# Shaping a nanobody against the helical face of an Hpt domain

A surface that mixes hydrophobic and acidic side chains sets a binder two tasks: to cover the nonpolar groups, and to leave the neighbouring carboxylates either hydrated or paired with polar partners. The helical site considered here, on an Hpt domain-containing protein from Roseobacteraceae, is such a surface. All structures and binding effects described below are computed predictions, not measurements.

Target sequence: MIDWNRVKILRTELGAENFADVVGLFLDEMETELPKLPHADTQSELVDLLHFLKGGALNLGFAEFSELCRDGETKATGHGPQDVNIRQIVASYHQSRACFVDGLDKIDTD

Starting nanobody: QVQLVESGGGLVQVGGSLRLSCVVSGSDFDDSTVGWYRQAPGKRREMVADIFPRGGTLYAGSVKGRFTISRDNAKKTSYLQMNNVKPEDTGVYYCRLLYDEDYWGQGTQVTVSS

This is the structural model for those sequences.
Amino acid sequence: MIDWNRVKILRTELGAENFADVVGLFLDEMETELPKLPHADTQSELVDLLHFLKGGALNLGFAEFSELCRDGETKATGHGPQDVNIRQIVASYHQSRACFVDGLDKIDTD
Amino acid sequence: QVQLVESGGGLVQVGGSLRLSCVVSGSDFDDSTVGWYRQAPGKRREMVADIFPRGGTLYAGSVKGRFTISRDNAKKTSYLQMNNVKPEDTGVYYCRLLYDEDYWGQGTQVTVSS
Repeated sequence: MIDWNRVKILRTELGAENFADVVGLFLDEMETELPKLPHADTQSELVDLLHFLKGGALNLGFAEFSELCRDGETKATGHGPQDVNIRQIVASYHQSRACFVDGLDKIDTD
Repeated sequence: QVQLVESGGGLVQVGGSLRLSCVVSGSDFDDSTVGWYRQAPGKRREMVADIFPRGGTLYAGSVKGRFTISRDNAKKTSYLQMNNVKPEDTGVYYCRLLYDEDYWGQGTQVTVSS
């Protein structure tokens, strides 16, 4: 669900003093955009939202969520927006966020 | 392919100002986080500022209130405005693009002299 190697790389590059704030902004921007998914009125809007969410997800190592965003982007583009399982994508975000928060302390103890 | 080119570095006097630019070629600039990092001689590379796709900004404590990060998505360019520079701001400044992979520029030298 979470690519913890990516999370550790990000933390090393940012430094411990900046990591929490940067993570907070990634989460904040995704959580501002995520509720727009059920209300996307056009194929273009849905594709743009999923592309944005995929980017934030990749940076935080939300591997499963990022794959669902990528698959949704592909389906919206090729098959049409009606084939995108919005509920599954939104649920995956919340599950990933919970797993990420619970696991953060474990990557720091050593 | 993604390329990042920094410019605007040089010699600046203590208390002076300098503006750095990072021009990005390739895809995904608009949805990427852009960061500025610096490395002083003998030190590790450290984060200076980040700007997020929707406009959120973060600054290292040592530069907060003195530096301003911005982006122009139409020009695919990020700027770092450095004001009231100090000797400890001396170093090589790198821009970084975060989306699916980490991309780094070659760096631009900033030297603060008294």

Numbering runs sequentially along each chain, and residues belong to the nanobody unless marked as the target's. Each variant is made from the running best, initially the starting nanobody, and compared with it. Edits carry forward only where stated.

## 1. Positions 55, 96 and 99

The predicted verdict on arginine in place of Gly55, leucine in place of Arg96 and tryptophan in place of Tyr99 is greatly reduced binding. Beforehand, Gly55 in CDR2 grazes target Glu29, while in CDR3 Arg96 forms a salt bridge with target Glu13 and Tyr99 hydrogen-bonds to target His51. The variant has no reliable bound structure. Losing the salt bridge may contribute, but the edits cannot be separated.

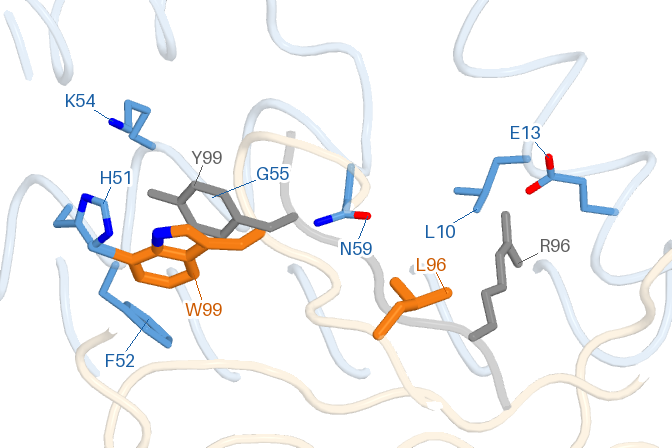
Tryptophan at 99 and leucine at 96 near target Glu13, His51 and Asn59, with old side chains gray, new ones orange and target residues blue. Dashes in these pictures mark polar contacts in a single prediction; the text follows the consensus of the predictions, so the two can differ.

## 2. Position 52

The predicted effect of asparagine in place of Phe52 is much weaker binding. This CDR2 ring lies against target Val22, Leu25, Phe26 and Glu29, and without it the nanobody cannot be placed with confidence. A small polar amide is probably poor cover for this largely hydrophobic patch.

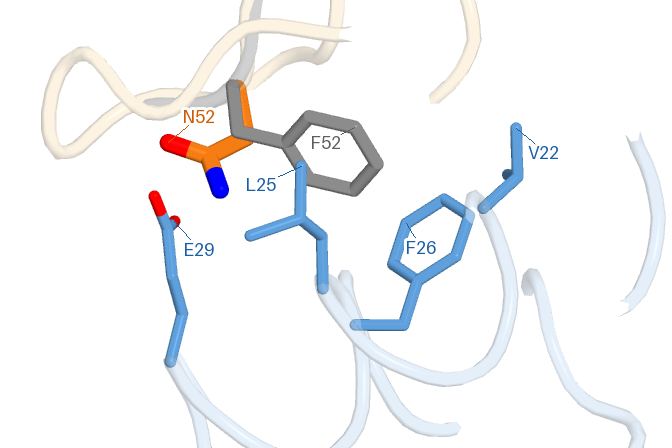
Asparagine at 52, laid onto the earlier pose beside target Val22, Leu25, Phe26 and Glu29.

## 3. Position 100

With phenylalanine in place of Asp100, the variant is predicted to bind far more loosely than the running best. Asp100 in CDR3 only brushes target Leu58, yet no dependable complex emerges after the edit. So slight a contact does not explain the loss.

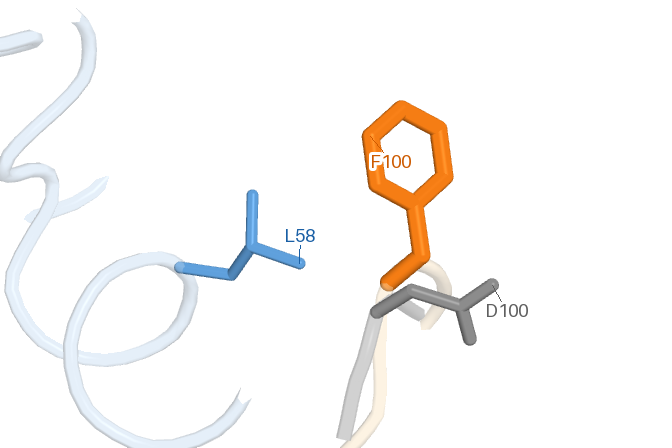
Phenylalanine at 100, overlaid on the earlier pose near target Leu58.

## 4. Positions 55 and 100

For lysine in place of Gly55 and leucine in place of Asp100, the computed consequence is a large loss in complex formation. The original residues merely skim target Glu29 and Leu58, respectively, and the variant's placement is uncertain, so the contacts leave the cause open.

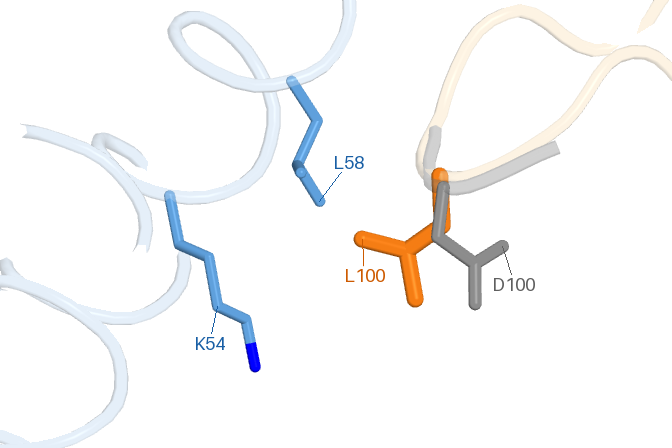
Leucine at 100, laid onto the earlier pose near target Lys54 and Leu58.

## 5. Positions 52, 54 and 100

The modelled verdict on leucine in place of Phe52, phenylalanine in place of Arg54 and valine in place of Asp100 is sharply reduced binding. Arg54 in CDR2 ordinarily pairs with target Glu33 and rests against target Phe52. The variant, which lacks a credible docking arrangement, gives up both that charge and the ring covering the hydrophobic patch. Any of the edits could be responsible.

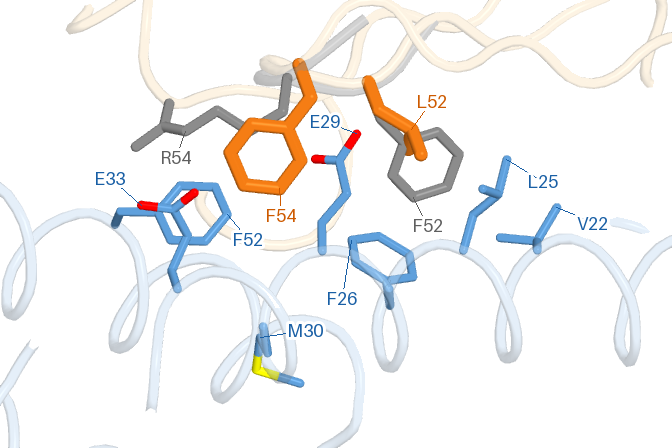
Phenylalanine at 54 and leucine at 52, overlaid on the earlier pose with target Phe26, Glu33 and Phe52.

## 6. Positions 33 and 55

The expected effect of aspartate in place of Thr33 and asparagine in place of Gly55 is a drop in predicted binding strength. Thr33 in CDR1 sits against target Phe26, and Gly55 borders target Glu29; their replacements cannot be reliably located. A carboxylate beside a nonpolar ring may be costly, though that edit is not isolated.

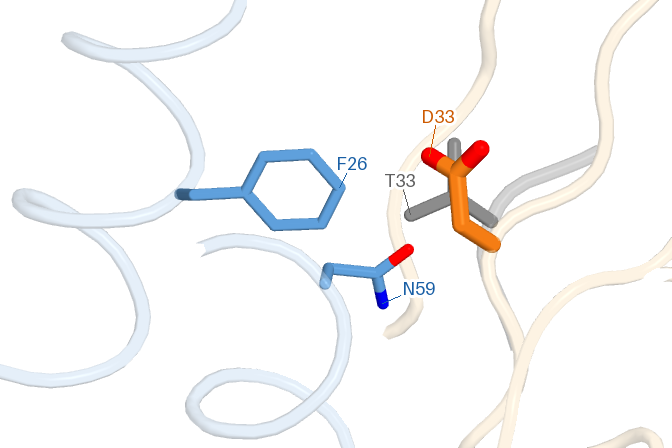
Aspartate at 33 with target Phe26 and Asn59.

## 7. Positions 53 and 54

With serine in place of Pro53 and glycine in place of Arg54, predicted binding is far looser than for the running best. Both original residues contact target Phe52, and no convincing complex remains. The edits remove the charge that pairs with target Glu33 and may also make CDR2 too flexible.

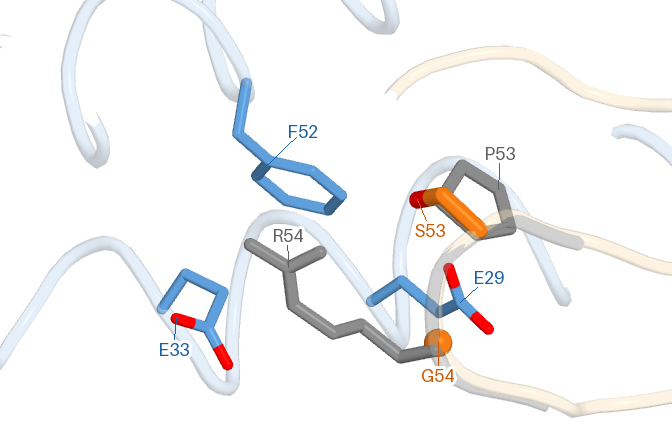
Serine at 53 and glycine at 54, laid onto the earlier pose with target Glu29, Glu33 and Phe52.

## 8. Position 99

Serine in place of Tyr99 makes little or no predicted difference to complex formation. Tyrosine's hydrogen bonding to target His51 disappears, as does its packing against target His51, Lys54 and Gly55. Serine keeps a backbone hydrogen bond to target Asn59 and adds another to target Arg6, while Leu98 trades packing for a backbone bond to target Asn59. These main-chain interactions plausibly offset the missing ring. The running best retains tyrosine.

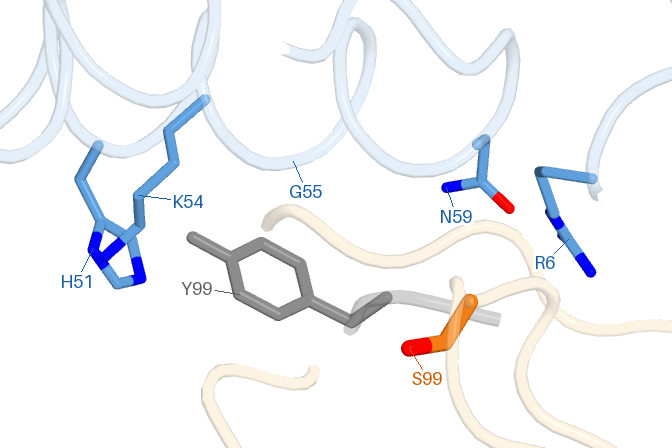
Serine at 99 with target Arg6, His51 and Asn59.

## 9. Positions 50, 54 and 96

The computed verdict on asparagine in place of Asp50, glutamine in place of Arg54 and phenylalanine in place of Arg96 is greatly reduced binding. Asp50 in CDR2 scarcely reaches target Leu14 and Val22, whereas the arginines pair with target Glu33 and Glu13. The variant has no trustworthy binding mode, perhaps because neutral replacements cannot maintain those salt bridges.

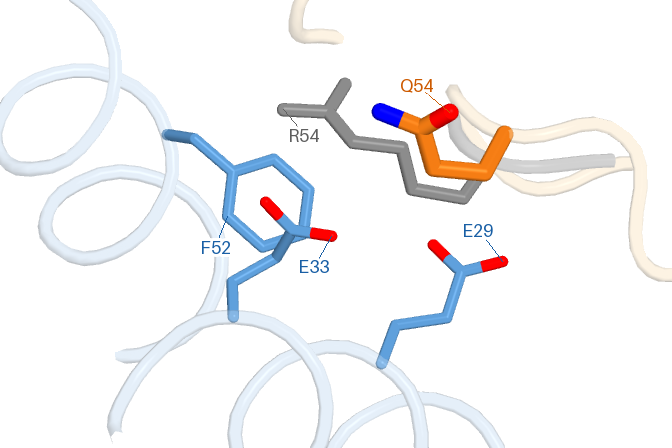
Glutamine at 54, overlaid on the earlier pose with target Glu29, Glu33 and Phe52.

## 10. Positions 52, 54 and 98

Leucine in place of Phe52, glycine in place of Arg54 and phenylalanine in place of Leu98 are expected to make binding much weaker. They shrink the cover on the hydrophobic patch, remove the partner of target Glu33 and enlarge a CDR3 residue touching target Asn59. The resulting interface is uncertain, as is each edit's share of the loss.

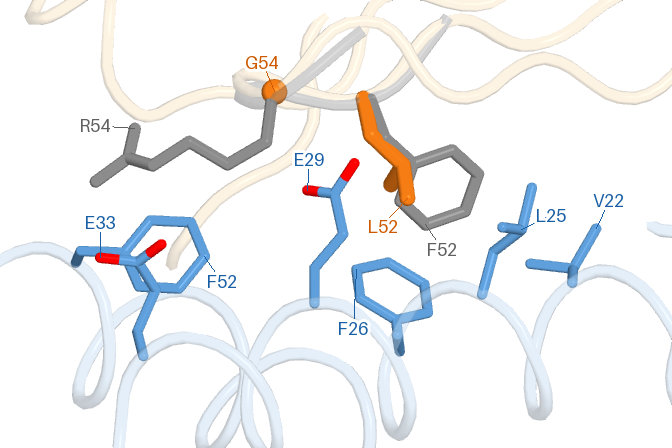
Leucine at 52 and glycine at 54, laid onto the earlier pose with target Val22, Phe26 and Glu33.

## 11. Positions 54 and 98

With glycine in place of Arg54 and phenylalanine in place of Leu98, the variant is modelled as far looser than the running best. It again has no reliable placement, so keeping Phe52 is insufficient. The missing bridge to target Glu33, crowding near target Asn59, or both may be responsible.

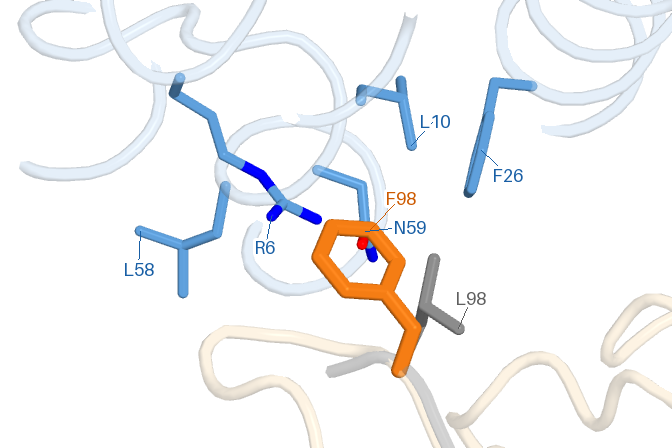
Phenylalanine at 98, overlaid on the earlier pose with target Phe26, Leu58 and Asn59.

## 12. Position 31

For tyrosine in place of Asp31, the predicted consequence is a gain in complex formation. This CDR1 position keeps its contact with target His51 and Phe52, and now both touches and hydrogen-bonds to target Asp48. Tyrosine probably suits the site by offering a ring to aromatic neighbours and a donor to the carboxylate, which aspartate would tend to repel. This variant becomes the running best.

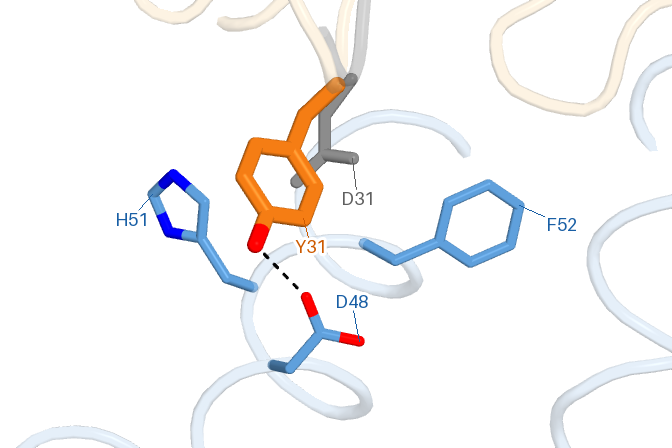
Tyrosine at 31 with target Asp48, His51 and Phe52.

## 13. Position 31 revisited

The predicted verdict on leucine in place of Tyr31 is sharply reduced binding. Leucine can neither hydrogen-bond to target Asp48 through its side chain nor present a ring to target His51 and Phe52, and the complex becomes ill-defined. Hydrophobicity alone appears inadequate here.

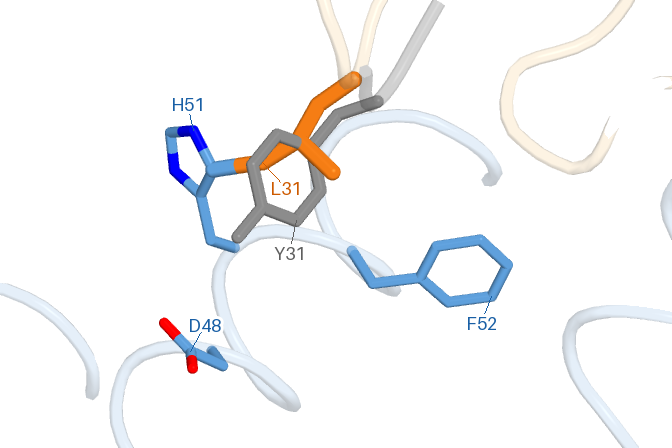
Leucine at 31 with target Asp48, His51 and Phe52.

## 14. Position 56

The predicted effect of methionine in place of Gly56 is much weaker binding. The glycine backbone in CDR2 hydrogen-bonds to target Glu29, whereas the variant cannot be confidently positioned. A long side chain may obstruct that close approach.

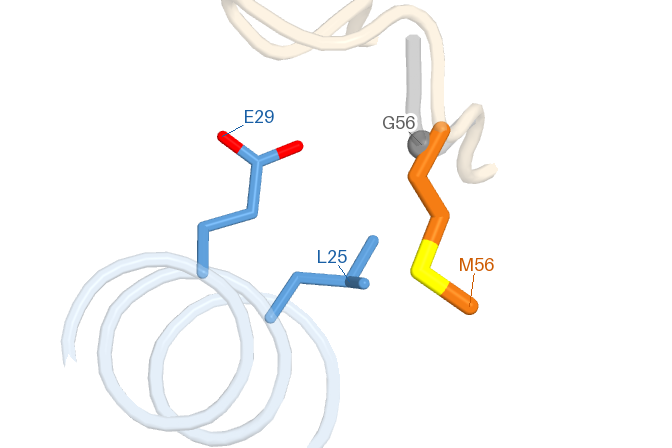
Methionine at 56, laid onto the earlier pose with target Leu25 and Glu29.

## 15. Positions 55, 56 and 100

With arginine in place of Gly55, serine in place of Gly56 and lysine in place of Asp100, the variant is predicted to bind more tightly than the running best. Ser56 preserves the backbone bond to target Glu29, adds a side-chain hydrogen bond to it, and nestles against target Leu25 and Glu29. Arg55 only grazes that glutamate, and Lys100 has no lasting target contact. Elsewhere, Leu98 meets target Phe26, and Tyr99 leaves target His51 and gains target Leu58.

Serine's contacts may help, as may a more positive charge facing an acidic target, but no edit is isolated. All three carry forward.

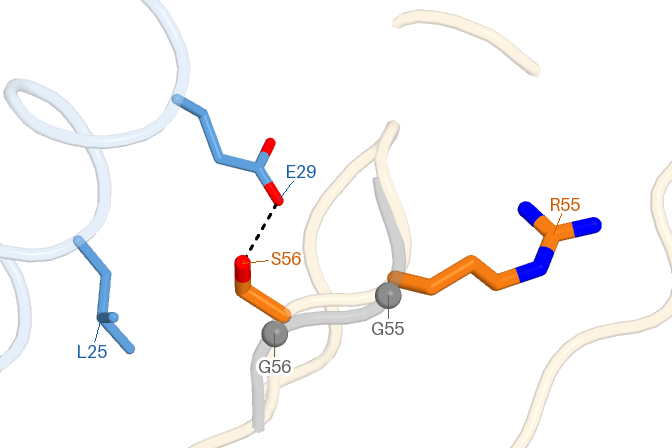
Serine at 56 and arginine at 55 with target Leu25 and Glu29.

## 16. Positions 55 and 56

For asparagine in place of Arg55 and histidine in place of Ser56, the computed consequence is a large loss in complex formation. Position 55 stays marginal to the interface but loses its charge. His56 still contacts target Leu25 and hydrogen-bonds to target Glu29, yet the backbone bond to that glutamate is gone. Either the lost charge or a backbone displaced by the larger ring could explain the result.

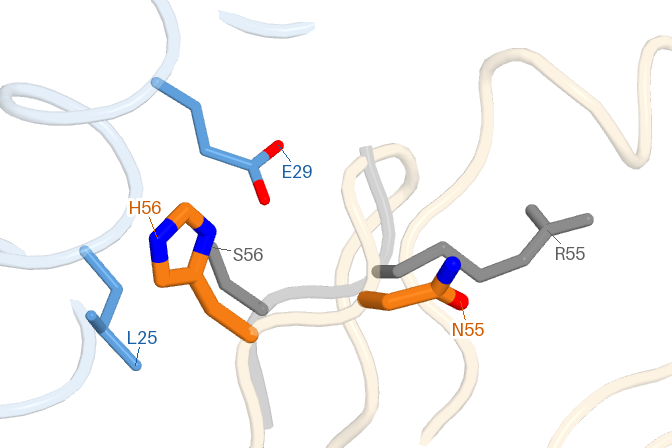
Histidine at 56 and asparagine at 55 with target Leu25 and Glu29.

## 17. Positions 54 and 57

The modelled verdict on lysine in place of Arg54 and lysine in place of Thr57 is improved binding. In the running best, Arg54 forms salt bridges with target Glu33 and Asp48. Lys54 keeps only the former, along with the packing and the backbone bond to target Glu29. Position 57 in CDR2 just skims target Leu25 before and after. The contacts do not explain the gain, although added positive charge may contribute. Both edits are kept.

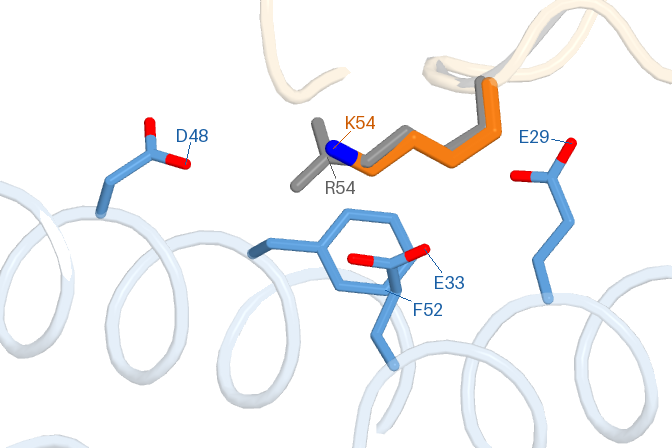
Lysine at 54 with target Glu29, Glu33, Asp48 and Phe52.

## What the target asks of a binder

Variant 17 is the overall best and is predicted to bind far better than the starting nanobody. It carries Tyr31, Lys54, Arg55, Ser56, Lys57 and Lys100, and its interface is modelled with confidence.

Final nanobody: QVQLVESGGGLVQVGGSLRLSCVVSGSDFDYSTVGWYRQAPGKRREMVADIFPKRSKLYAGSVKGRFTISRDNAKKTSYLQMNNVKPEDTGVYYCRLLYKEDYWGQGTQVTVSS

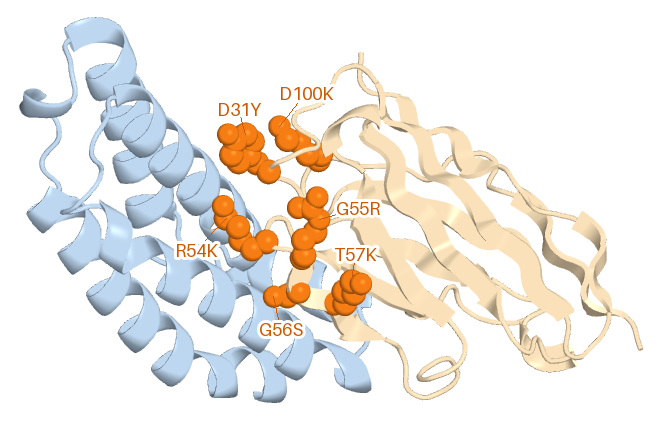
The whole final complex, with the target pale blue, the nanobody pale orange and side chains that differ from the start as orange spheres.

The predictions favor aromatic side chains at two positions tested individually: Phe52 over target Val22, Leu25 and Phe26, and Tyr31 beside target Asp48, His51 and Phe52. Combined edits suggest partnering the acidic groups with a cation at 54 for target Glu33, Arg96 for target Glu13, and a small residue such as serine at 56, whose backbone can reach target Glu29. Tyr99 seems less critical, since serine is tolerated in the starting design.

The predictions disfavor a small polar residue at 52, leucine at 31 and bulk at 56. Every variant with a neutral residue at 54 or 96, or a hydrophobic one at 100, also fares poorly, though mostly alongside other edits. Extra positive charge at the periphery does not suffice in every combination, and appears favored when the aromatic packing and the pairings with the target's glutamates remain intact.